An arginine projects from a helix of the target, a putative phosphoglycerate mutase, offering a binder both a positive charge and a long side chain to lie against.

Target sequence: MAEVHVCRHGQDEDNRDGLLNGRRDRPLTALGREQASEVALRLKNGGVSYDVILASPLQRAYETACAIGRALDLVVETDEELTERDFGILAGKPVADIRKYAGENVLQGDKVLYFLEVEGAETFDECFNRAARLLKRVDERFSGKRVLLVCHGDIGKMVQAVRKNITWRDALLLPYMSNTDIVEL

Starting minibinder, 66 residues: MTPAERAAYEKAKGRADYVLRGYLELFKNDGEISRQLSRLYRRLQRARNLAQVYAVMDEAQEIVGP

Predicted complex (target, then binder):
């Protein structure tokens, strides 16, 4: 089995603007680039080693991963299964509008109001299942290795759900991941 | 400030105003978060350029997360 750590990307333009990003592909902000550089330097100076960096192909995650990769002399590989949960019709909408579209079909987590079902969105069951498929491939490819996954809020919670062997509902209640936070699993 | 810079500032300030009012409603029952967001909303009202608007929104994101 691989040792897995999960990192959330640095701030992107949608985070700064209070918009739901999902599969939108906005660049990191200046603050997001600072965050990526700071986590990269912290890992390098702390003597933390990874064998593999695997990133979402969305630029906010990929650029964060590349900053870490440069600091640790690692090449970044992408994996489509690390892409953020598809937000459907809520992509690009203000965070404050979640209830306007989802009504009471929501779950209040730590700092995040999660919409459970809206038109076109990936469900948490679907997101959990692709996290499980991803982790199976990670374990097959990188057994005995330390792997950093650089991805997003919702998919990062699903990776935690699979690894901790808890329901996706319980995982959504775990502590909020700030930009560039790393969770060891 | 160029006309393009002024337009970007006005658009960003309008969006920030809408978003912060939404956050204030979302977190109205969390006294500490509400207090911090109220200070940021007052600071947004005084912002005079794009950089000042974004500084407010960067701090808001640190408080409320997503």
């Amino acid at each position: 089995m691989a040792e897995v750590h999960v990192c959330r990307h640095g701030q992107d333009e949608d985070n700064r603007d209070g918009l739901l990003n999902g599969r939108r592909d906005r660049p990191l902000t200046a603050l997001g680039r600072e965050q990526a550089s700071e986590v990269a330097l912290r890992l390098k100076n702390g003597g933390v080693s990874y064998d593999v960096i695997l990133a979402s192909p969305l630029q906010r995650a990929y650029e964060t991963a590349c900053a870490i990769g440069r600091a640790l002399d690692l090449v970044v590989e992408t994996d489509e299964e690390l892409t953020e949960r598809d937000f459907g019709i809520l992509a690009g909408k203000p965070v404050a509008d979640i209830r306007k579209y989802a009504g009471e079909n929501v779950l209040q987590g730590d700092k995040v109001l999660y919409f459970l079902e809206v038109e076109g969105a990936e469900t948490f069951d679907e997101c959990f299942n692709r996290a499980a498929r991803l982790l199976k491939r990670v374990d097959e490819r990188f057994s005995g290795k330390r792997v950093l996954l650089v991805c997003h809020g919702d998919i990062g919670k699903m990776v935690q759900a699979v690894r901790k062997n808890i329901t996706w509902r319980d995982a959504l209640l775990l502590p909020y991941m700030s930009n560039t936070d790393i969770v060891e699993l | 400030m160029t006309p393009a810079e002024r337009a970007a500032y006005e658009k960003a300030k309008g969006r920030a105003d809408y978003v912060l009012r939404g956050y204030l409603e979302l977190f109205k029952n969390d006294g500490e978060i509400s207090r911090q967001l109220s200070r940021l909303y007052r600071r947004l009202q005084r912002a005079r350029n794009l950089a000042q608007v974004y500084a407010v929104m960067d701090e808001a994101q640190e408080i409320v997360g997503p």

All structures and binding changes here come from computation, not from experiment.

That arginine is target Arg16, and the binder's third helix runs past it. The binder's first helix meets target Asp17 and the stretch from Pro94 to Asp97, while its C-terminal loop reaches target Val95 and Val112. Each mutant is made from, and compared with, the working design, the best sequence so far.

The first mutant combines p.Phe27Tyr and p.Met57Leu. Binder Phe27 has no consistent partner, and Met57 rests on target Arg16. The pair comes out far behind in the prediction. The model cannot place this binder with confidence, so no contacts are available to explain the loss.

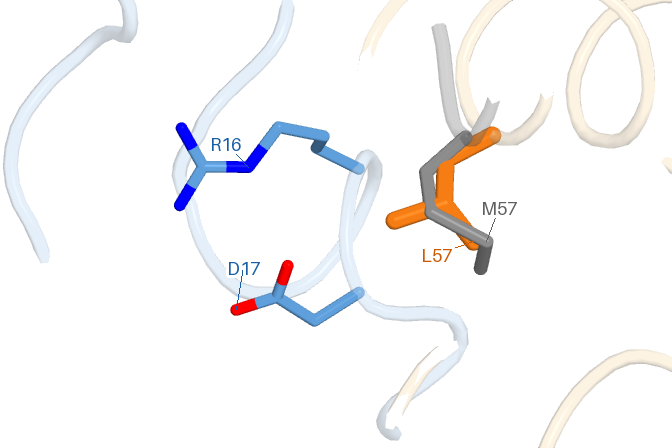
Mutation p.Met57Leu beside target Arg16 and Asp17, with the old side chain gray, the new one orange and target residues blue. Dashes in these pictures mark polar contacts in a single prediction; the text goes by what most predictions agree on, which may be fewer bonds.

In p.Tyr54Glu, the binder exchanges a tyrosine that lies against target Arg16 and hydrogen-bonds to it. This mutant is predicted to bind worse. Glu54 forms a salt bridge with Arg16, but an exposed ion pair competes with water and probably cannot replace a ring's broad contact.

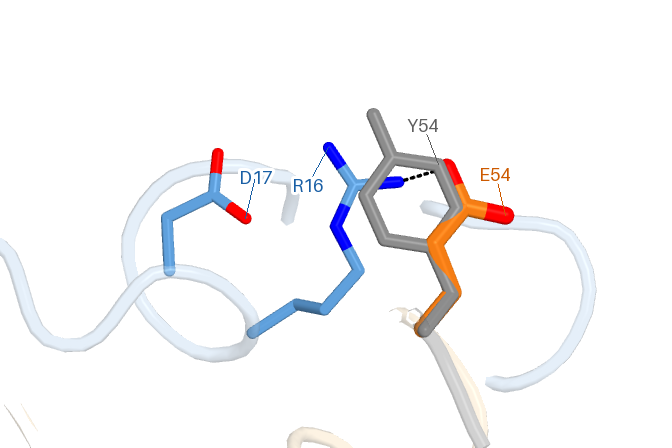
Mutation p.Tyr54Glu beside target Arg16 and Asp17.

The same tyrosine on target Arg16 becomes a smaller ring in p.Tyr54His. The mutant is superior by the score and becomes the working design. His54 keeps both the packing and the hydrogen bond, and the backbone of binder Pro66 gains a bond to target Arg8. A compact ring may let the helix settle more favorably.

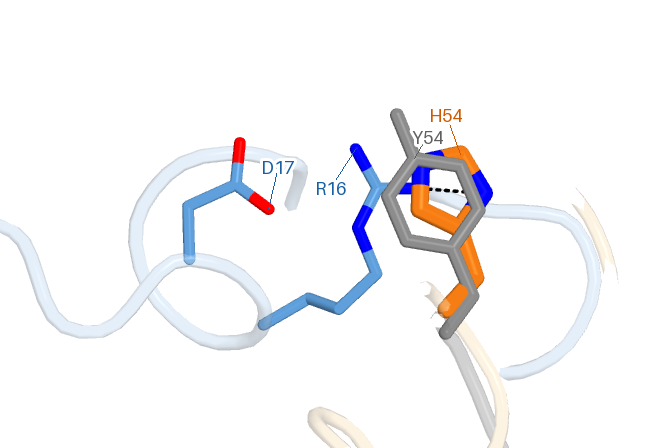
Mutation p.Tyr54His beside target Arg16 and Asp17.

Next, p.Glu62Gln accompanies p.Pro66Tyr. Binder Glu62 bonds through its backbone to target Lys111; Pro66 does likewise to target Arg8 and Asn15 while touching Val95 and Val112. The pair comes out ahead in the prediction, and both mutations are kept. Gln62 meets target Leu31 and hydrogen-bonds to Gln35. Tyr66 preserves the proline's contacts and adds a hydrogen bond to the backbone of target Leu113, while binder Gly65 bonds to target Tyr176. Better anchoring of the C-terminus is plausible, though neither mutation can be credited alone.

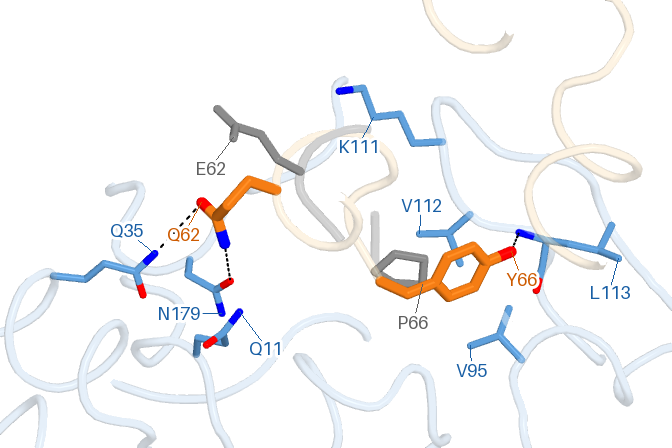
Mutations p.Pro66Tyr and p.Glu62Gln among target Gln35, Val95, Lys111, Val112 and Leu113.

Now take p.Val19His with p.His54Gln. Binder Val19 only grazes target Asp17, Gly18 and Pro94, and His54 leans on Arg16. By the model, this mutant is far less likely to bind. His19 contacts target Gly18 and bonds to the Asp17 backbone, but Gln54 finds no lasting partner, and binder Met57 and Asp58 also leave Arg16. Uncovering the arginine may be the cost, although the larger residue at 19 could contribute.

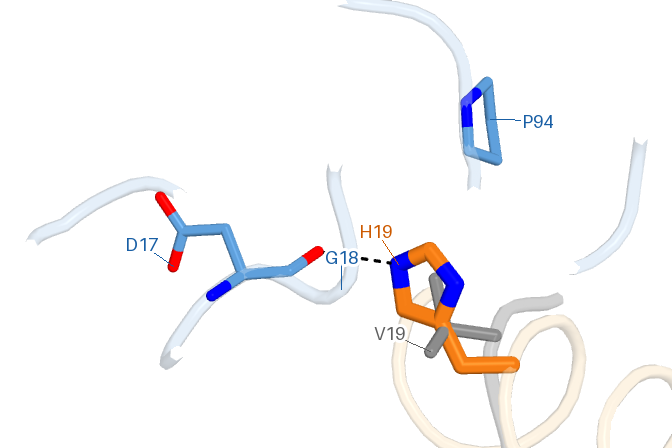
Mutation p.Val19His near target Asp17, Gly18 and Pro94.

The pair p.Gln62Asn and p.Pro66Tyr's successor, p.Tyr66Ile, alters the glutamine facing target Leu31 and Gln35 and the tyrosine linking Arg8, Asn15, Val95, Val112 and Leu113. Together they are expected to reduce affinity. Asn62 makes only a backbone bond to target Lys111. Ile66 keeps Val95 but moves against target Asn15, Gly18, Leu19 and Leu20, trading the tyrosine's hydrogen bonds for a backbone bond to Tyr176. Both replacements may be too short to reach the former partners.

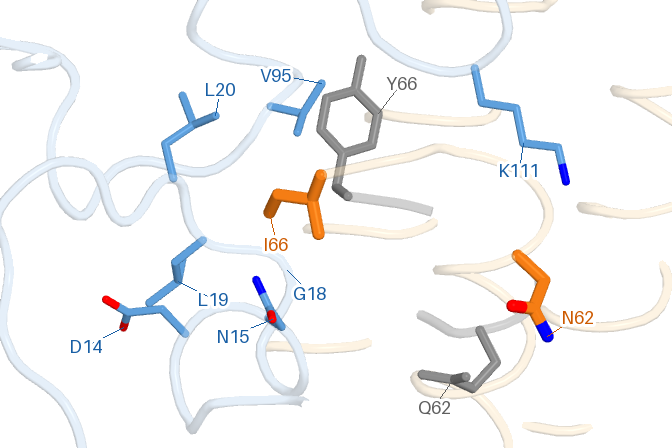
Mutations p.Tyr66Ile and p.Gln62Asn among target Asn15, Gly18, Leu19, Leu20, Val95 and Lys111.

Another mutant carries p.Met57Glu and p.Gln61Leu. Binder Met57 touches target Arg16; Gln61 touches Asn15 and Arg16 and hydrogen-bonds to Gln11 and Asn179. The result is far inferior by the score. Glu57 still lies on Arg16, and Leu61 contacts Gln11 and Asn15 without hydrogen bonds. Binder Tyr18 also loses target Asp97. Leucine probably leaves polar neighbors unsatisfied, but its effect cannot be separated from that of the new charge.

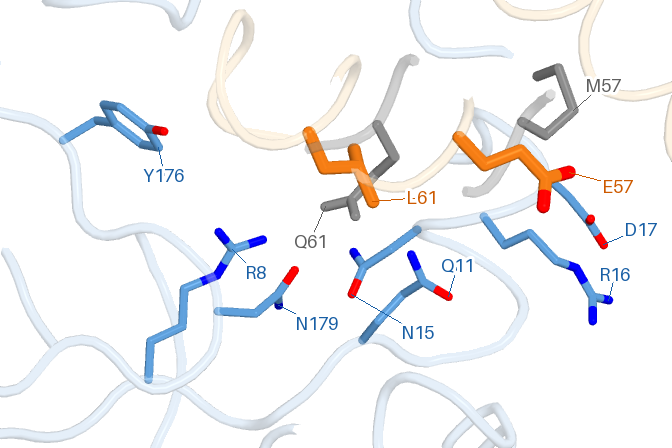
Mutations p.Gln61Leu and p.Met57Glu among target Gln11, Asn15, Arg16 and Asn179.

Consider p.Arg15Tyr with p.Tyr66Phe. Binder Arg15 currently just brushes target Asp17, while Tyr66 sits on Val95 and Val112 and bonds to Arg8, Asn15 and Leu113. The mutant comes out behind in the prediction. Tyr15 bonds to the Asp17 backbone. Phe66 nestles among target Val95, Ile98, Val112 and Leu113 without the tyrosine's hydrogen bonds, and binder His54 and Met57 slip off Arg16. The missing hydroxyl is a reasonable suspect, though position 15 may share responsibility.

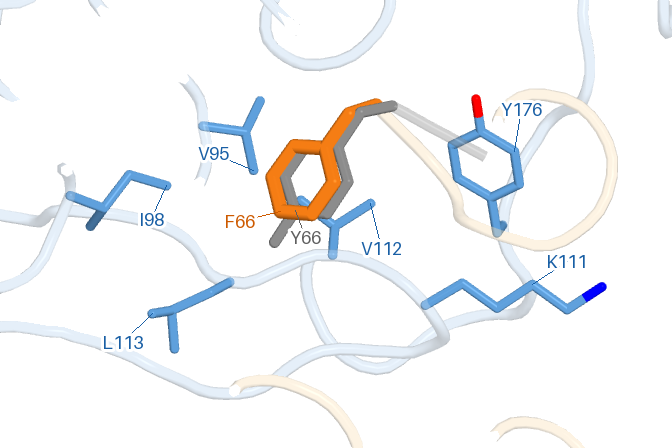
Mutation p.Tyr66Phe among target Val95, Ile98, Val112 and Leu113.

With p.Ile63Gly, a binder residue whose backbone bonds to target Lys111 is left without a side chain. Binding is predicted to be much worse. Gly63 scarcely reaches Lys111, binder Gln62 leaves target Leu31, and Gly65 loses its bond to target Tyr176. Glycine is a poor helix former, so it may loosen the helix end that positions these neighbors.

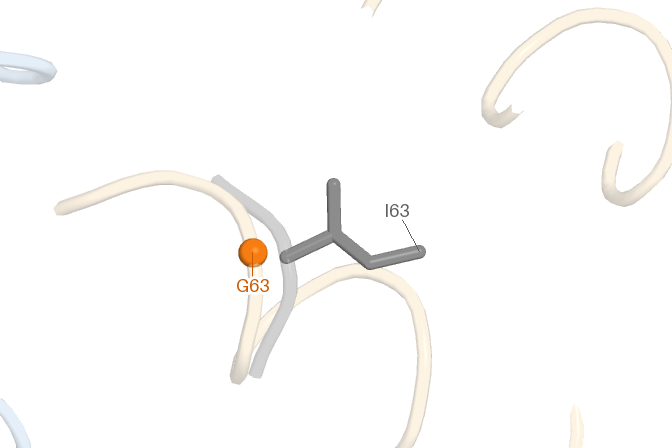
Mutation p.Ile63Gly, with no target residue near enough to draw.

In the terminal loop, p.Gly65Ser adds a side chain where the binder backbone bonds to target Arg8 and Tyr176. A large reduction in affinity is expected. Ser65 presses on target Lys111 and Tyr176 and retains the Tyr176 bond, but loses the one to Arg8; binder Tyr66 loses its bond to target Asn15. The loop seems to need glycine's small size or backbone freedom.

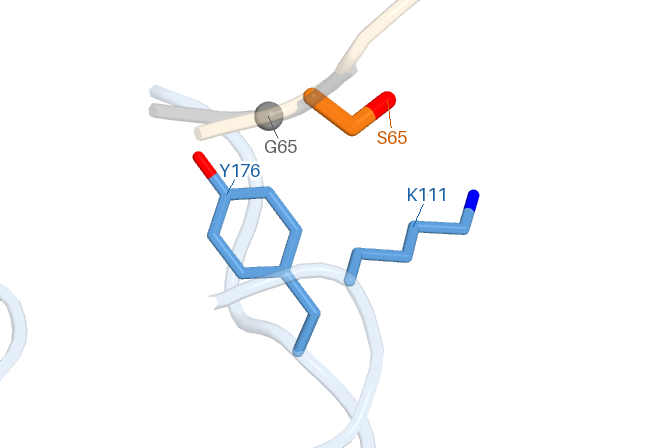
Mutation p.Gly65Ser beside target Lys111 and Tyr176.

Two polar side chains shorten in p.Asp58Ser and p.Gln61Asn. Binder Asp58 contacts target Arg16 and Leu31, and Gln61 bonds to Gln11 and Asn179 while touching Asn15 and Arg16. The mutant comes out about level in the prediction and is not adopted. Both new residues hydrogen-bond to target Gln11, and Asn61 also bonds to the Asn15 backbone. These polar contacts may offset those given up.

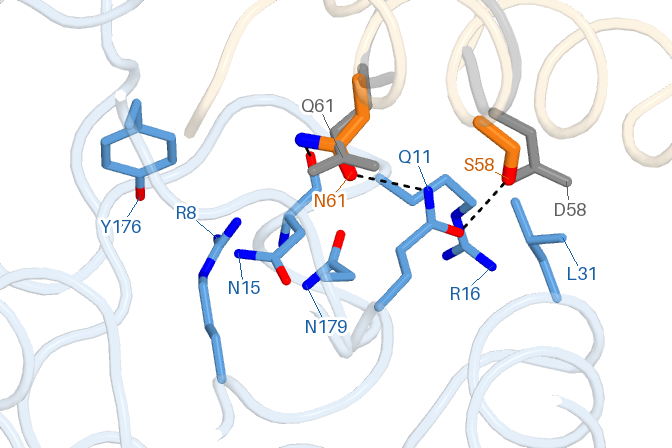
Mutations p.Gln61Asn and p.Asp58Ser among target Gln11, Asn15, Arg16, Leu31 and Asn179.

The mutation p.His54Arg replaces the binder ring resting on target Arg16. The model rates this mutant less likely to bind. Arg54 still contacts Arg16, bringing positive charges together, so repulsion is a likely cause. Since glutamate also fares poorly here, a small, largely neutral ring appears to suit the position better than either charge.

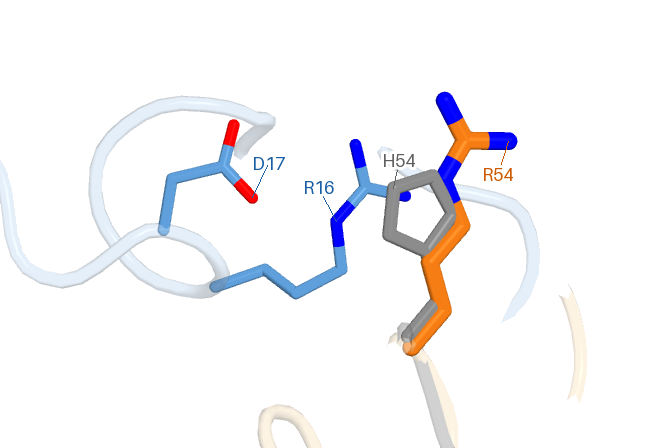
Mutation p.His54Arg beside target Arg16 and Asp17.

On the first helix, p.Gly22Phe changes a glycine that only skims target Ala96. It is predicted to bind better and joins the working design. Phe22 lies against target Val95, Ala96 and Leu113, and binder Tyr66 gains contact with target Ile98. The ring probably fills empty space over a hydrophobic patch, and replacing glycine may also steady the helix.

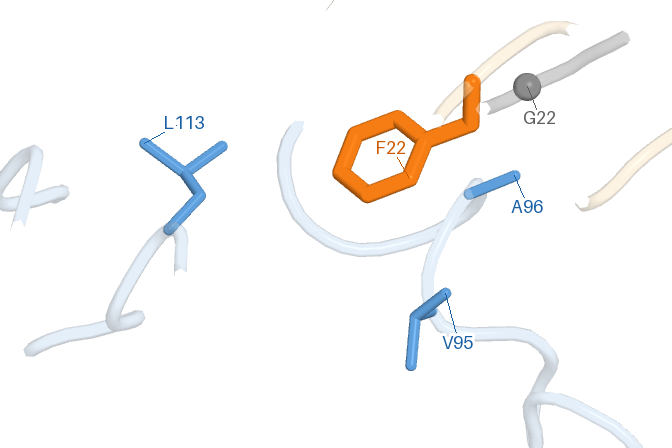
Mutation p.Gly22Phe near target Val95, Ala96 and Leu113.

Then come p.Arg15Gln and p.Phe22Tyr. Binder Arg15 now forms a salt bridge with target Asp17 and touches Leu19, while Phe22 covers Val95, Ala96 and Leu113. By the score, the pair is inferior. Gln15 hardly reaches its partners, Tyr22 loses Leu113, and the terminal loop sheds backbone bonds. The lost salt bridge, a hydroxyl in nonpolar surroundings, or both could be responsible.

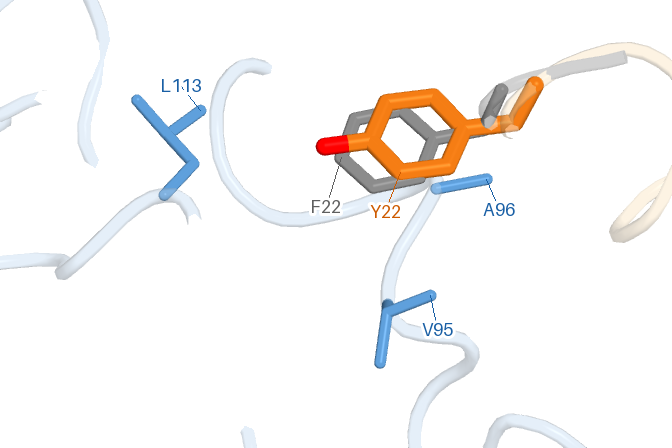
Mutation p.Phe22Tyr near target Val95, Ala96 and Leu113.

In p.Asp58Ala, the binder aspartate against target Arg16 and Leu31 is trimmed to a methyl group. Affinity is expected to stay about the same, and the working design keeps Asp58. Ala58 bonds through its backbone to target Gln11, and binder Gln62 gains a bond to target Asn179. As the serine mutant also suggests, the carboxylate seems dispensable.

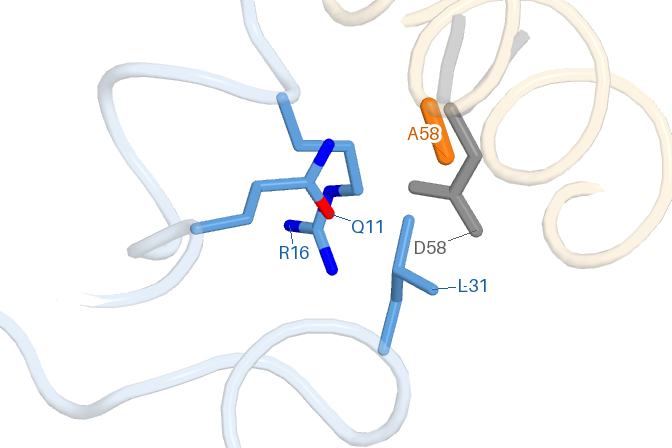
Mutation p.Asp58Ala near target Gln11, Arg16 and Leu31.

The best design overall carries p.Gly22Phe, p.Tyr54His, p.Glu62Gln and p.Pro66Tyr. It comes out far ahead of the start in the prediction, with a confidently modelled interface.

Final sequence: MTPAERAAYEKAKGRADYVLRFYLELFKNDGEISRQLSRLYRRLQRARNLAQVHAVMDEAQQIVGY

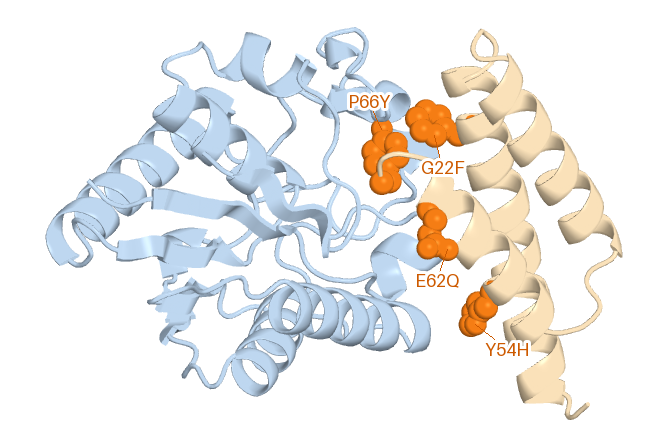
The whole final complex, with the target pale blue, the binder pale orange and side chains that differ from the start as orange spheres.

Against this target, the predictions favor covering Arg16 with a compact ring at binder position 54, supported by Met57. They also favor aromatic rings on the hydrophobic surface around target Val95 and Leu113: phenylalanine at 22 and, on evidence from paired mutations only, tyrosine at 66, which can also hydrogen-bond to the target backbone. Paired mutations likewise point to arginine at 15 opposite target Asp17, an amide at 61 near target Gln11, and glutamine at 62 beside target Leu31. Binder Tyr18 bonds to target Asp97 but remains untested, and position 58 tolerates small replacements.

The predictions disfavor either charge at 54, glycine in place of Ile63, and even a side chain as small as serine at Gly65. Less certainly, they also argue against leucine at 61, where the target offers polar partners.